Client: One glutamate stands out at this site, a negative charge beside small and greasy residues near the target's C-terminal end. The target is an Hpt domain-containing protein from a Gemmatimonadota bacterium, possibly one domain of it. The binder is an antibody Fv, numbered sequentially along each chain.
Target sequence: MNETVVIDMKAIERLHEWGGKRLVAQMIDLFLQQAPQRVDGLRQGLANGDVETVERSAHSLKSTAGNLGATELSDLAGKAESAASQRDLATVRSLLAGIEAEYARARDALAVMEGAAP
Starting heavy and light chains: VH: EVQLVESGAEVKKPGASVKVSCKASGYTFTSLLIHWVRQAPGQRLEWMGWINPKSGITKYSQKFQDRVTITRDTSASTAYMELSSLRSEDTAIYYCARDYPLDENDLNFRSYLVLAYWGQGTLVTVSS VL: QSALTQPASVSGSPGQSITISCTGTSSDVRNGGYVSWFQQHPGKAPKLMLYDFTKRASGVSSRFSGSKSGNTASLTISGLQAEDEADYYCSSVGSDLTVVFGGGTKLTVL

Folding the sequences together gives this model.
Amino acid sequence: MNETVVIDMKAIERLHEWGGKRLVAQMIDLFLQQAPQRVDGLRQGLANGDVETVERSAHSLKSTAGNLGATELSDLAGKAESAASQRDLATVRSLLAGIEAEYARARDALAVMEGAAP
Amino acid sequence: EVQLVESGAEVKKPGASVKVSCKASGYTFTSLLIHWVRQAPGQRLEWMGWINPKSGITKYSQKFQDRVTITRDTSASTAYMELSSLRSEDTAIYYCARDYPLDENDLNFRSYLVLAYWGQGTLVTVSS
Amino acid sequence: QSALTQPASVSGSPGQSITISCTGTSSDVRNGGYVSWFQQHPGKAPKLMLYDFTKRASGVSSRFSGSKSGNTASLTISGLQAEDEADYYCSSVGSDLTVVFGGGTKLTVL
């Protein structure tokens, strides 16, 4: 089993270059606050057949994960967004377990980094 | 100076729960992880889990995950560890510890999860 | 679930150097795990001595040094002093963001 990088530190380094430790902390806080709601939006949108909510939730998750270097999560969310844009909720449903697993991995890693970020 | 002050010794019966507190001072409580570690008499240190006090997110050792709950009260700058369904083998000293602070220019991941500052320990005795 | 193996005891005379080993699996030491060392005197909480294999915590004497070779981390104490008599623990951080401690080594200064 390959151990994949959970957080691509080049993304964190770019944020640090742009806005220092404050920007890094703000972006981590944003993700930790919002991402659970976006994952829940995928679940509820799938349960309700609500393609628009699924697409918006996936888009938001893709963007916020990508900014922080949570590359695997961002890639899965991007696939979910693309599938939802084509009204293909079956594909989104097939991605959900992987999205939840990568969210948990990213959450734990960012929570560690948040404890060390000024 | 950084201080972690734990609550006093406890005597419990098997099947009960215990909740140990760890009051932090000398730094911004929400800025660094708090760990819980126990040590039974004459035994090795056992890591139980950590909490990020800002977010409340926790990670637990697989051994303890079904019985341990780590929480915090940010307004009191205090972390808590609750261990349920106590057995005699849970007799131990329970420590809280704070994570190592990162240098503002050091983005090295290898300075995380380093237990730099420790409380004085809380003896929990479980006997019938 | 990793295990870190330390010798149960080591001894040395004042002024000598001693080395304490900490051997783990590939995931503990070689393949992403990084090691810290702690000193514990009887009745006291552990004190961080080294982290990331070789880096001294603030205020720790340069008599304490660390190294890594293969799957083994080492703590070396030079110029042994009576107050160095204590238990020494290594720890490693796993890829799942958990911490594992070694079994501990009792250092006796003769």
């Amino acid at each position: 089993m390959n151990e994949t990088v959970v957080i691509d530190m080049k993304a964190i380094e770019r944020l640090h270059e742009w806005g220092g430790k404050r920007l890094v902390a703000q972006m981590i806080d944003l993700f930790l606050q919002q991402a659970p709601q976006r994952v829940d939006g995928l679940r509820q949108g799938l349960a309700n057949g609500d393609v628009e909510t699924v697409e918006r939730s996936a888009h938001s998750l893709k963007s916020t994960a990508g900014n922080l270097g949570a590359t695997e999560l961002s890639d899965l969310a991007g696939k979910a967004e693309s599938a939802a844009s084509q009204r293909d909720l079956a594909t989104v449903r097939s991605l959900l377990a992987g999205i939840e697993a990568e969210y948990a991995r990213a959450r734990d890693a960012l929570a560690v980094m948040e404890g060390a970020a000024p | 100076e950084v201080q972690l002050v734990e609550s006093g010794a406890e005597v419990k019966k098997p099947g009960a729960s215990v909740k140990v507190s760890c009051k932090a001072s000398g730094y911004t409580f929400t800025s660094l992880l708090i760990h819980w570690v126990r040590q039974a008499p004459g035994q090795r240190l056992e890591w139980m889990g950590w909490i990020n006090p800002k977010s409340g997110i926790t990670k637990y050792s697989q051994k303890f995950q079904d019985r341990v709950t780590i929480t915090r009260d940010t307004s009191a700058s205090t972390a808590y560890m609750e261990l349920s369904s106590l057995r005699s083998e849970d007799t131990a000293i329970y420590y809280c510890a704070r994570d190592y602070p990162l240098d503002e220019n050091d983005l090295n991941f290898r300075s995380y999860l380093v237990l730099a500052y420790w409380g004085q320990g809380t003896l929990v005795t479980v006997s019938s | 679930q990793s295990a870190l193996t330390q010798p149960a005891s080591v001894s040395g005379s004042p002024g000598q150097s001693i080395t304490i080993s900490c051997t783990g699996t590939s995931s503990d030491v070689r393949n992403g795990g990084y090691v810290s060392w702690f000193q514990q005197h009887p009745g006291k909480a552990p004190k961080l001595m080294l982290y990331d294999f070789t880096k001294r915590a603030s205020g720790v004497s340069s008599r304490f040094s660390g190294s890594k070779s293969g799957n083994t981390a080492s703590l070396t104490i030079s110029g042994l002093q009576a107050e160095d008599e204590a238990d020494y623990y290594c720890s490693s951080v796993g890829s799942d963001l958990t911490v594992v401690f070694g079994g501990g080594t009792k250092l006796t200064v003769l």
What holds them together at the outset?

Consultant: Everything here is modelled: the structures are computed, and so is each verdict on whether a mutation strengthens, weakens or preserves binding. The glutamate is target Glu114. In the starting model, heavy Lys54 forms a salt bridge with it and with target Asp29, while heavy Asn52 hydrogen-bonds to it and to the backbone of target Ala111. Heavy Trp50, Leu33, Tyr112 and Leu113 pack around target Val112, heavy Ile57 covers target Leu32, Arg107 and Ala111, and heavy Lys59 pairs with target Asp108. The light chain adds mainly Leu97, against target Asp108, Ala109 and Val112.

Client: The first round combines heavy Leu32→Phe in CDR-H1 with heavy Tyr112→Phe in CDR-H3. How does the pair fare?

Consultant: It is predicted to be strongly deleterious, so the parent sequence stays. In the parent, Leu32 only grazes target Gly115 and Ala116, while Tyr112 packs on target Val112, Met113 and Ala116. The variant has no reliable modelled placement, so there are no new contacts to compare. Tyr112→Phe removes just a hydroxyl, and the parent contacts show no hydrogen bond from it, so they don't explain the loss.

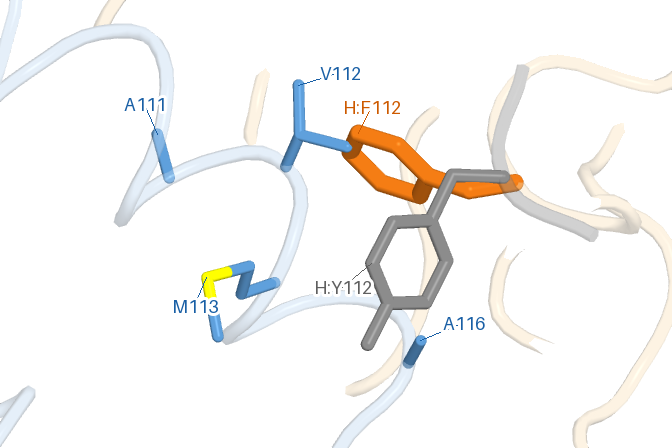
Heavy Tyr112→Phe laid onto the earlier design's pose, with the old side chain gray, the new one orange, and target Ala111, Val112, Met113 and Ala116 blue. The close-ups each come from a single predicted structure, whose polar contacts are dashed; only those that persist from model to model count as bonds in the text.

Client: Next come heavy Glu104→Asp in CDR-H3 and light Ser95→Val in CDR-L3. What does this round give?

Consultant: The pair is predicted to be neutral, and the parent sequence is kept. Glu104 packs on target Lys21; Asp104 forms a salt bridge with the same lysine. Light Ser95 has no steady contact, whereas Val95 packs on target Glu3. Heavy Phe109 also picks up target Met9. Keeping the negative charge opposite Lys21 probably helps the shorter acid stand in for the longer one.

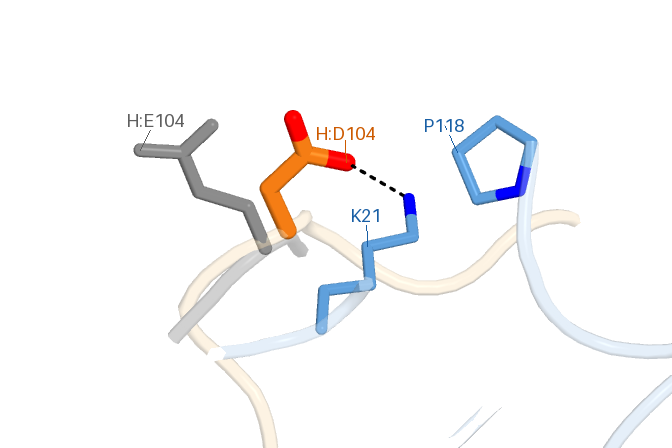
Heavy Glu104→Asp, with target Lys21 and Pro118.

Client: Two leucines of CDR-H3 change in the following round: heavy Leu107→Ile and heavy Leu113→Phe. Both stay hydrophobic. Is that enough?

Consultant: Not according to the calculation, which strongly disfavors the pair; the parent sequence is unchanged. Leu107 starts out packed on target Glu13 and His16, and Leu113 on target Val112. With the variant, the model can't settle on a dependable arrangement. A change of side-chain shape or bulk may be poorly accommodated, but this round can't say at which position.

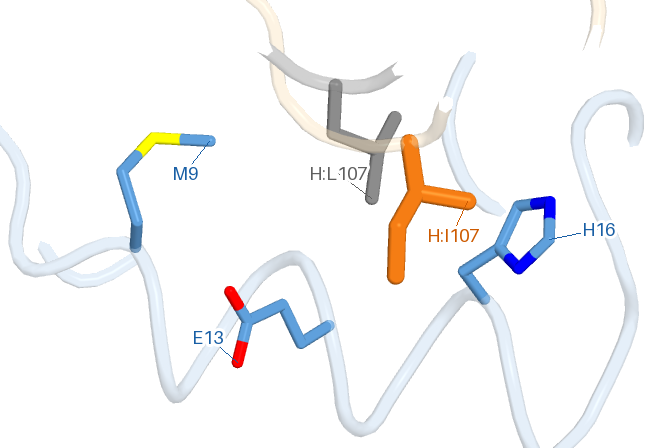
Heavy Leu107→Ile, with target Met9, Glu13 and His16.

Client: Now CDR-H2: heavy Asn52→Lys together with heavy Ile57→Gln. Where does that lead?

Consultant: To a strongly deleterious prediction, so neither mutation is carried forward. Asn52 gives up its place beside target Glu114 and the Ala111 backbone, and Ile57 its packing on target Leu32, Arg107 and Ala111. No trustworthy pose replaces them. One plausible reason is that polar glutamine suits a greasy contact less well than isoleucine, though the two effects can't be separated.

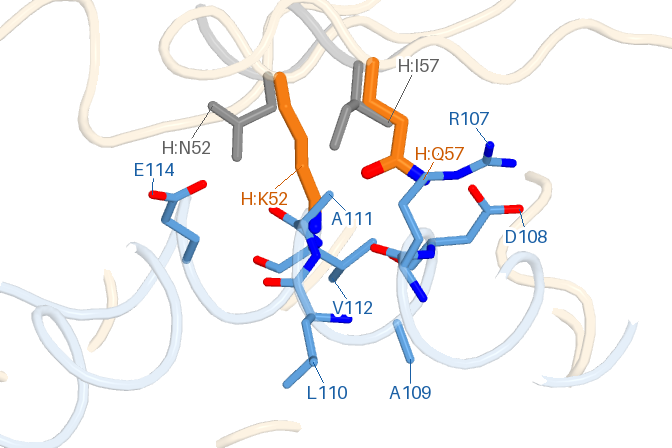
Heavy Asn52→Lys and Ile57→Gln laid onto the earlier design's pose, with target Arg107, Asp108, Ala109, Leu110, Ala111, Val112 and Glu114.

Client: Position 57 returns as heavy Ile57→Thr, paired with heavy Leu113→Asn in CDR-H3. And this time?

Consultant: This pair, too, is strongly disfavored by the calculation, and the parent sequence holds. Before the change, Ile57 packs on target Leu32, Arg107 and Ala111, and Leu113 on target Val112; afterwards the model offers no firm interface. Both mutations swap a hydrophobic side chain for a more polar one, which probably weakens nonpolar packing. The blame can't be divided between them.

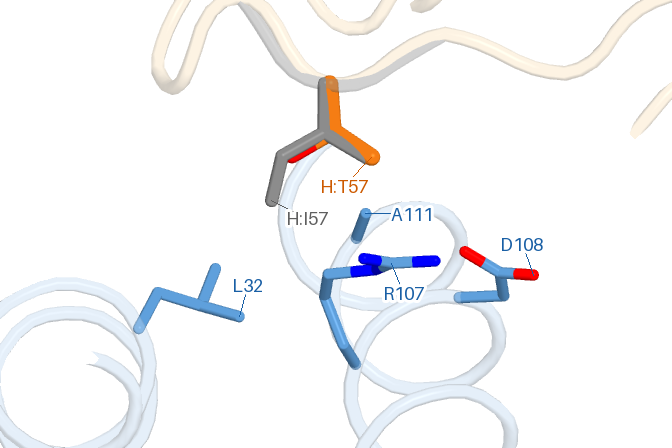
Heavy Ile57→Thr laid onto the earlier design's pose, with target Leu32, Arg107, Asp108 and Ala111.

Client: Heavy Tyr112→Phe comes back, now beside light Ser95→Val. Does the new partner matter?

Consultant: The combination is predicted to be strongly deleterious, and the parent sequence remains. Tyr112 packs on target Val112, Met113 and Ala116 beforehand, and light Ser95 touches nothing steadily; the variant again lacks a convincing pose. Since light Ser95→Val is neutral alongside heavy Glu104→Asp, suspicion falls on the lost tyrosine hydroxyl. That remains an inference, and the contacts show no role for the hydroxyl.

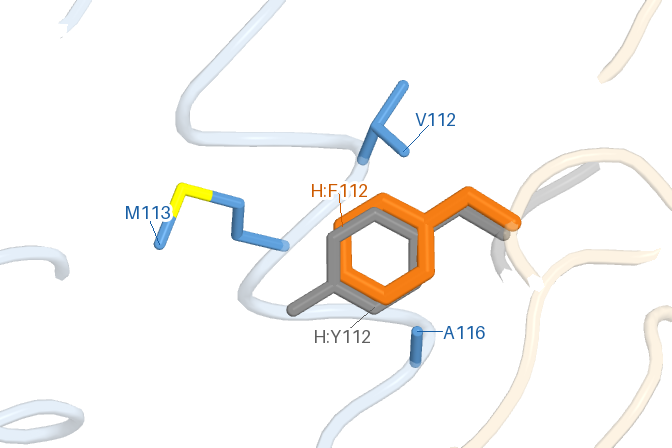
Heavy Tyr112→Phe, with target Val112, Met113 and Ala116.

Client: Two other CDR-H3 positions are next, heavy Asn105→Ile and heavy Phe109→Tyr. Neither original residue holds a steady contact. What happens?

Consultant: The pair is predicted to be highly beneficial and becomes the new parent sequence. Ile105 now packs on target Ile12 and His16, and Tyr109 on target Met9, Ala109 and Met113. Heavy Pro101 gains target Pro118, while heavy Leu107 loses His16. The likely reason is added nonpolar and aromatic packing, but the share owed to each mutation is unknown.

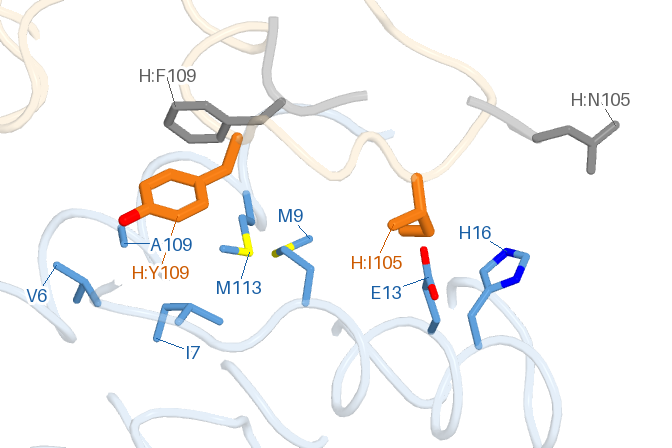
Heavy Phe109→Tyr and Asn105→Ile, with target Val6, Ile7, Met9, Glu13, His16, Ala109 and Met113.

Client: On that new parent, heavy Ser31→Arg in CDR-H1 joins light Leu97→Ile in CDR-L3. Better or worse?

Consultant: Much worse by prediction, so both are dropped. Ser31 packs on target Pro118, whereas Arg31 makes only glancing contacts from Glu114 to Pro118. Light Ile97 keeps all of Leu97's partners: target Asp108, Ala109 and Val112. Meanwhile heavy Leu32, Leu33 and Pro101 lose their packing on target Ala116, Gly115 and Pro118 respectively. A large charged side chain may sit poorly against this small, mostly nonpolar stretch, though light Leu97→Ile isn't cleared.

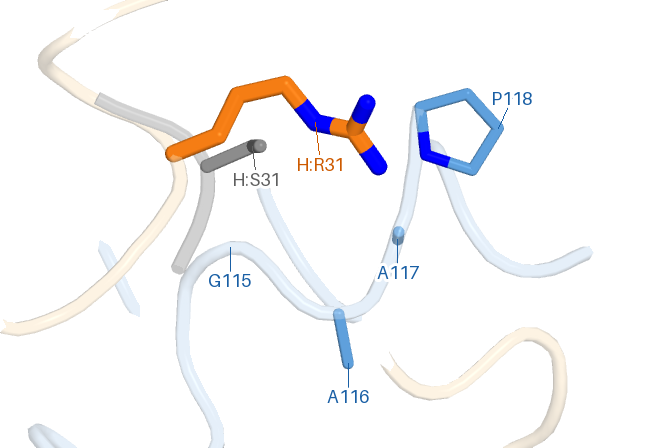
Heavy Ser31→Arg, with target Gly115, Ala116, Ala117 and Pro118.

Client: Heavy Asn52→Gly in CDR-H2 now pairs with light Ser95→Gly in CDR-L3. What is the verdict?

Consultant: Neutral by prediction; the parent sequence stays. Asn52 loses its hydrogen bonds to target Glu114 and the Ala111 backbone, and Gly52 merely brushes Glu114. Light position 95 grazes target Glu3 either way. Heavy Lys54 gives up its salt bridge with Glu114, but its backbone hydrogen-bonds there instead, and heavy Ser55 does so through both backbone and side chain. These new polar contacts may offset the lost ones, including packing by heavy Leu32 and Leu33.

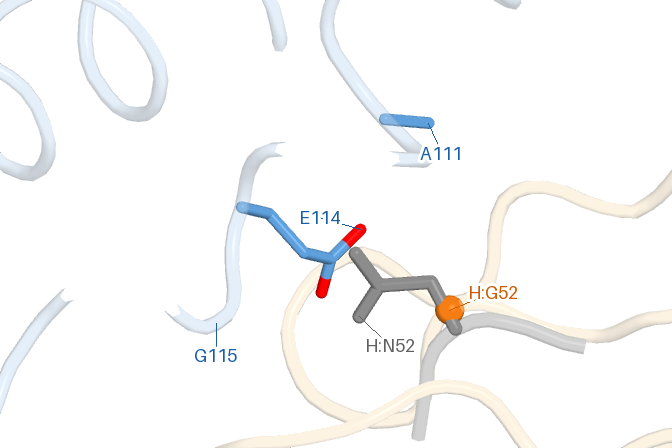
Heavy Asn52→Gly, with target Ala111, Glu114 and Gly115.

Client: Heavy Leu107→Gly in CDR-H3 is tried with light Asn31→Gln in CDR-L1. Is a bare glycine tolerated?

Consultant: The pair is predicted to be neutral, with no change of parent. Leu107 has only light contact with target Met9 and Glu13 here, and Gly107 has none that lasts. Light Asn31 likewise trades a faint touch on target Met1 and Asn2 for nothing steady. Heavy Tyr109 gains packing on target Ile12 and His16 plus a hydrogen bond to His16, while Ile105 loses those two residues and Pro101 loses Pro118. Those exchanges may roughly balance.

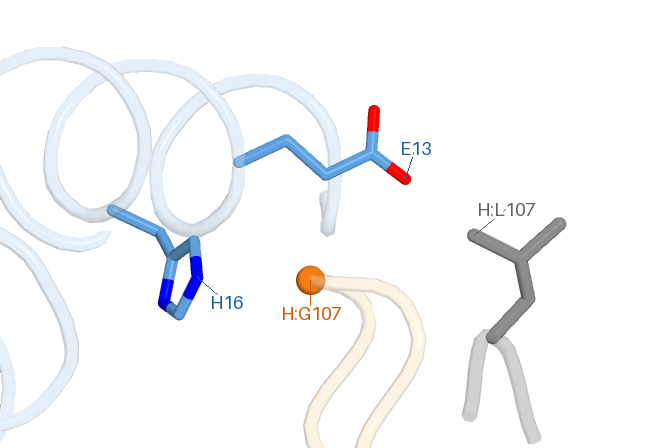
Heavy Leu107→Gly, the old binder laid onto the new pose, with target Glu13 and His16.

Client: Arginine enters twice in this round: heavy Ser55→Arg in CDR-H2 and light Thr98→Arg in CDR-L3. How is that judged?

Consultant: It is favored by the calculation, a clear gain, and both mutations enter the parent sequence. Ser55 only skims target Glu114; Arg55 forms salt bridges with target Asp29 and Glu114 and packs on both, as well as on Leu32. Light position 98 has no steady contact before or after. Opposite charges at heavy 55 are the likely reason, although heavy Ile57 loses its packing on Leu32.

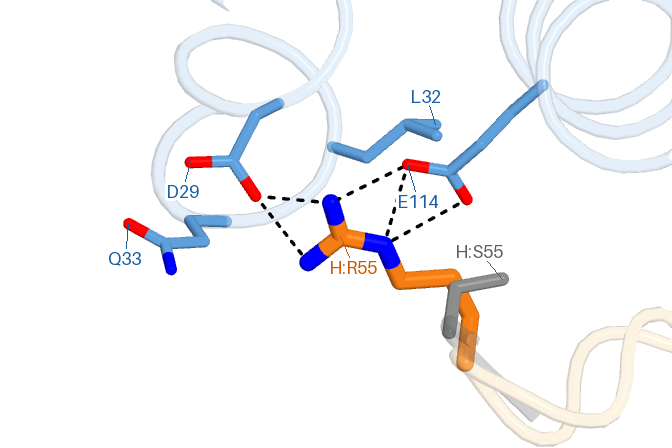
Heavy Ser55→Arg, with target Asp29, Leu32, Gln33 and Glu114.

Client: What about heavy Ile57→Glu in CDR-H2 with heavy Arg110→Met in CDR-H3?

Consultant: They are predicted to be strongly deleterious together, and the parent sequence stands. Glu57 still packs on target Arg107 and Ala111, as Ile57 does, but it brings a negative charge close to target Glu114. Like-charge repulsion is a reasonable explanation. Position 110 has no steady contact in either version. Heavy Lys54 gains a salt bridge with target Asp29, while Arg55 loses its packing on Glu114.

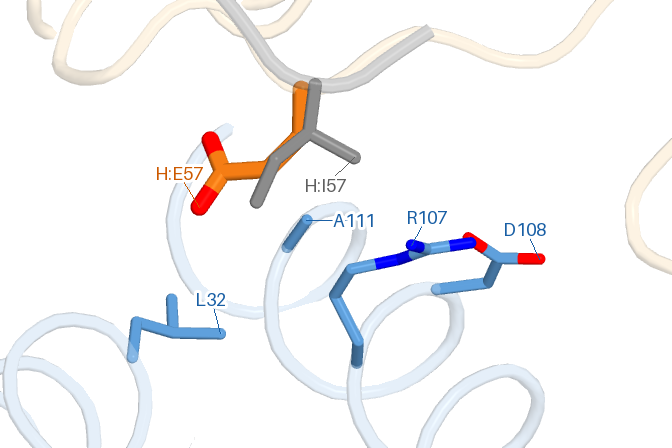
Heavy Ile57→Glu, with target Leu32, Arg107, Asp108 and Ala111.

Client: Heavy Leu113→Val in CDR-H3 goes in with light Ser27→Ala in CDR-L1. Does the shorter side chain cost anything?

Consultant: Nothing noticeable: the pair is predicted to be neutral, and the parent sequence is retained. Val113 packs on target Val112 just as Leu113 does, and light position 27 has no steady contact either way. Heavy Leu107 loses target Glu13. Preserved hydrophobic character at 113 probably accounts for the tolerance.

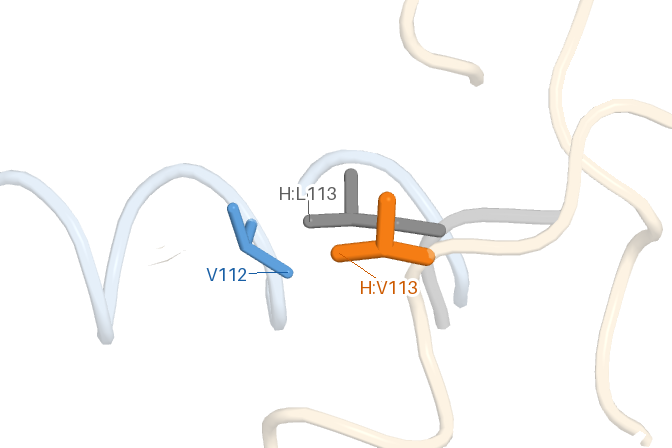
Heavy Leu113→Val, with target Val112.

Client: Then heavy Leu32→Ile in CDR-H1 and heavy Pro101→Ala in CDR-H3. What do they do?

Consultant: The pair is predicted to be beneficial, a plain improvement, and it becomes the parent sequence. Ile32 packs on target Ala116 exactly as Leu32 does. Pro101 packs on target Pro118, but Ala101 only lightly meets Ala116. The listed contacts don't explain the gain.

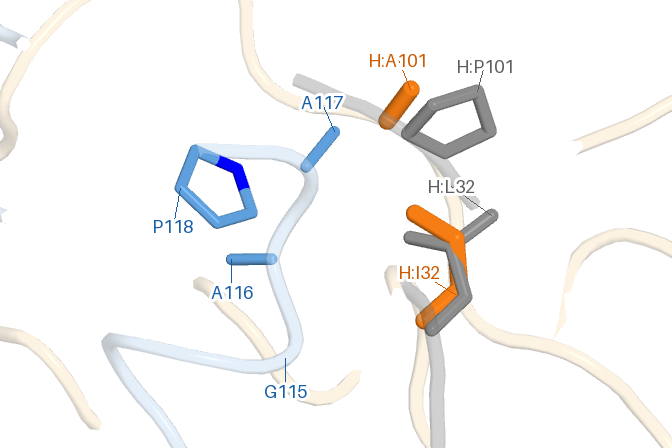
Heavy Leu32→Ile and Pro101→Ala, with target Gly115, Ala116, Ala117 and Pro118.

Client: That completes the rounds. Which sequence stands at the end?

Consultant: The parent from that last round is the overall best, predicted to be far better than the start. It carries heavy Leu32→Ile, Ser55→Arg, Pro101→Ala, Asn105→Ile and Phe109→Tyr, plus light Thr98→Arg.
Final heavy and light chains: VH: EVQLVESGAEVKKPGASVKVSCKASGYTFTSILIHWVRQAPGQRLEWMGWINPKRGITKYSQKFQDRVTITRDTSASTAYMELSSLRSEDTAIYYCARDYALDEIDLNYRSYLVLAYWGQGTLVTVSS VL: QSALTQPASVSGSPGQSITISCTGTSSDVRNGGYVSWFQQHPGKAPKLMLYDFTKRASGVSSRFSGSKSGNTASLTISGLQAEDEADYYCSSVGSDLRVVFGGGTKLTVL

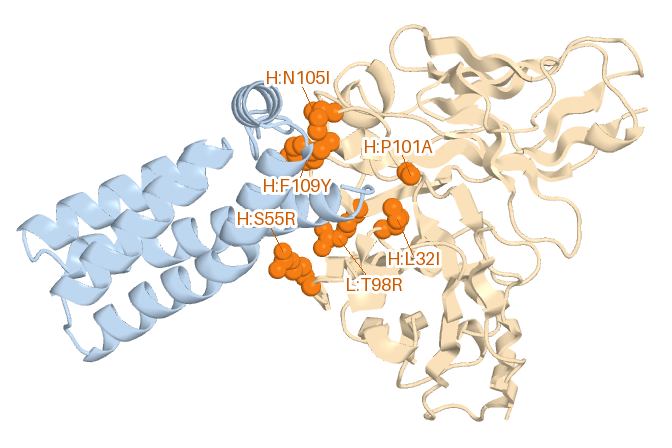
The whole final complex, target pale blue and binder pale orange, with the side chains that differ from the start as orange spheres.

Client: What does this target want from a binder?

Consultant: The predictions favor positive charge facing target Asp29, Asp108 and Glu114. Heavy Arg55, Lys54 and Lys59 supply it in the final model, though the two lysines are never varied. Heavy 57 should stay aliphatic: glutamine, threonine and glutamate all appear in strongly disfavored pairs. Around target Val112, heavy Trp50, Leu33 and Tyr112 provide the packing. Tyrosine looks preferable to phenylalanine at 112, for reasons the contacts don't reveal. Heavy 113 accepts leucine or valine, while phenylalanine and asparagine occur only in failing pairs.

Heavy Tyr109 suits the greasy patch of target Ile7, Met9, Ala109 and Met113. Ile105 arrives with it, but has no listed contact in the final model, so its own value is uncertain. Heavy 104 takes either acid opposite target Lys21. Heavy 52 and 107 tolerate glycine in the rounds that test it, so their side chains seem less critical. Near target Gly115 to Pro118, small or aliphatic residues look safer than arginine at heavy 31, a caution drawn from one unseparated pair. Above all, avoid polar or negative replacements at heavy 57. All of this is computed guidance; actual binding remains unknown.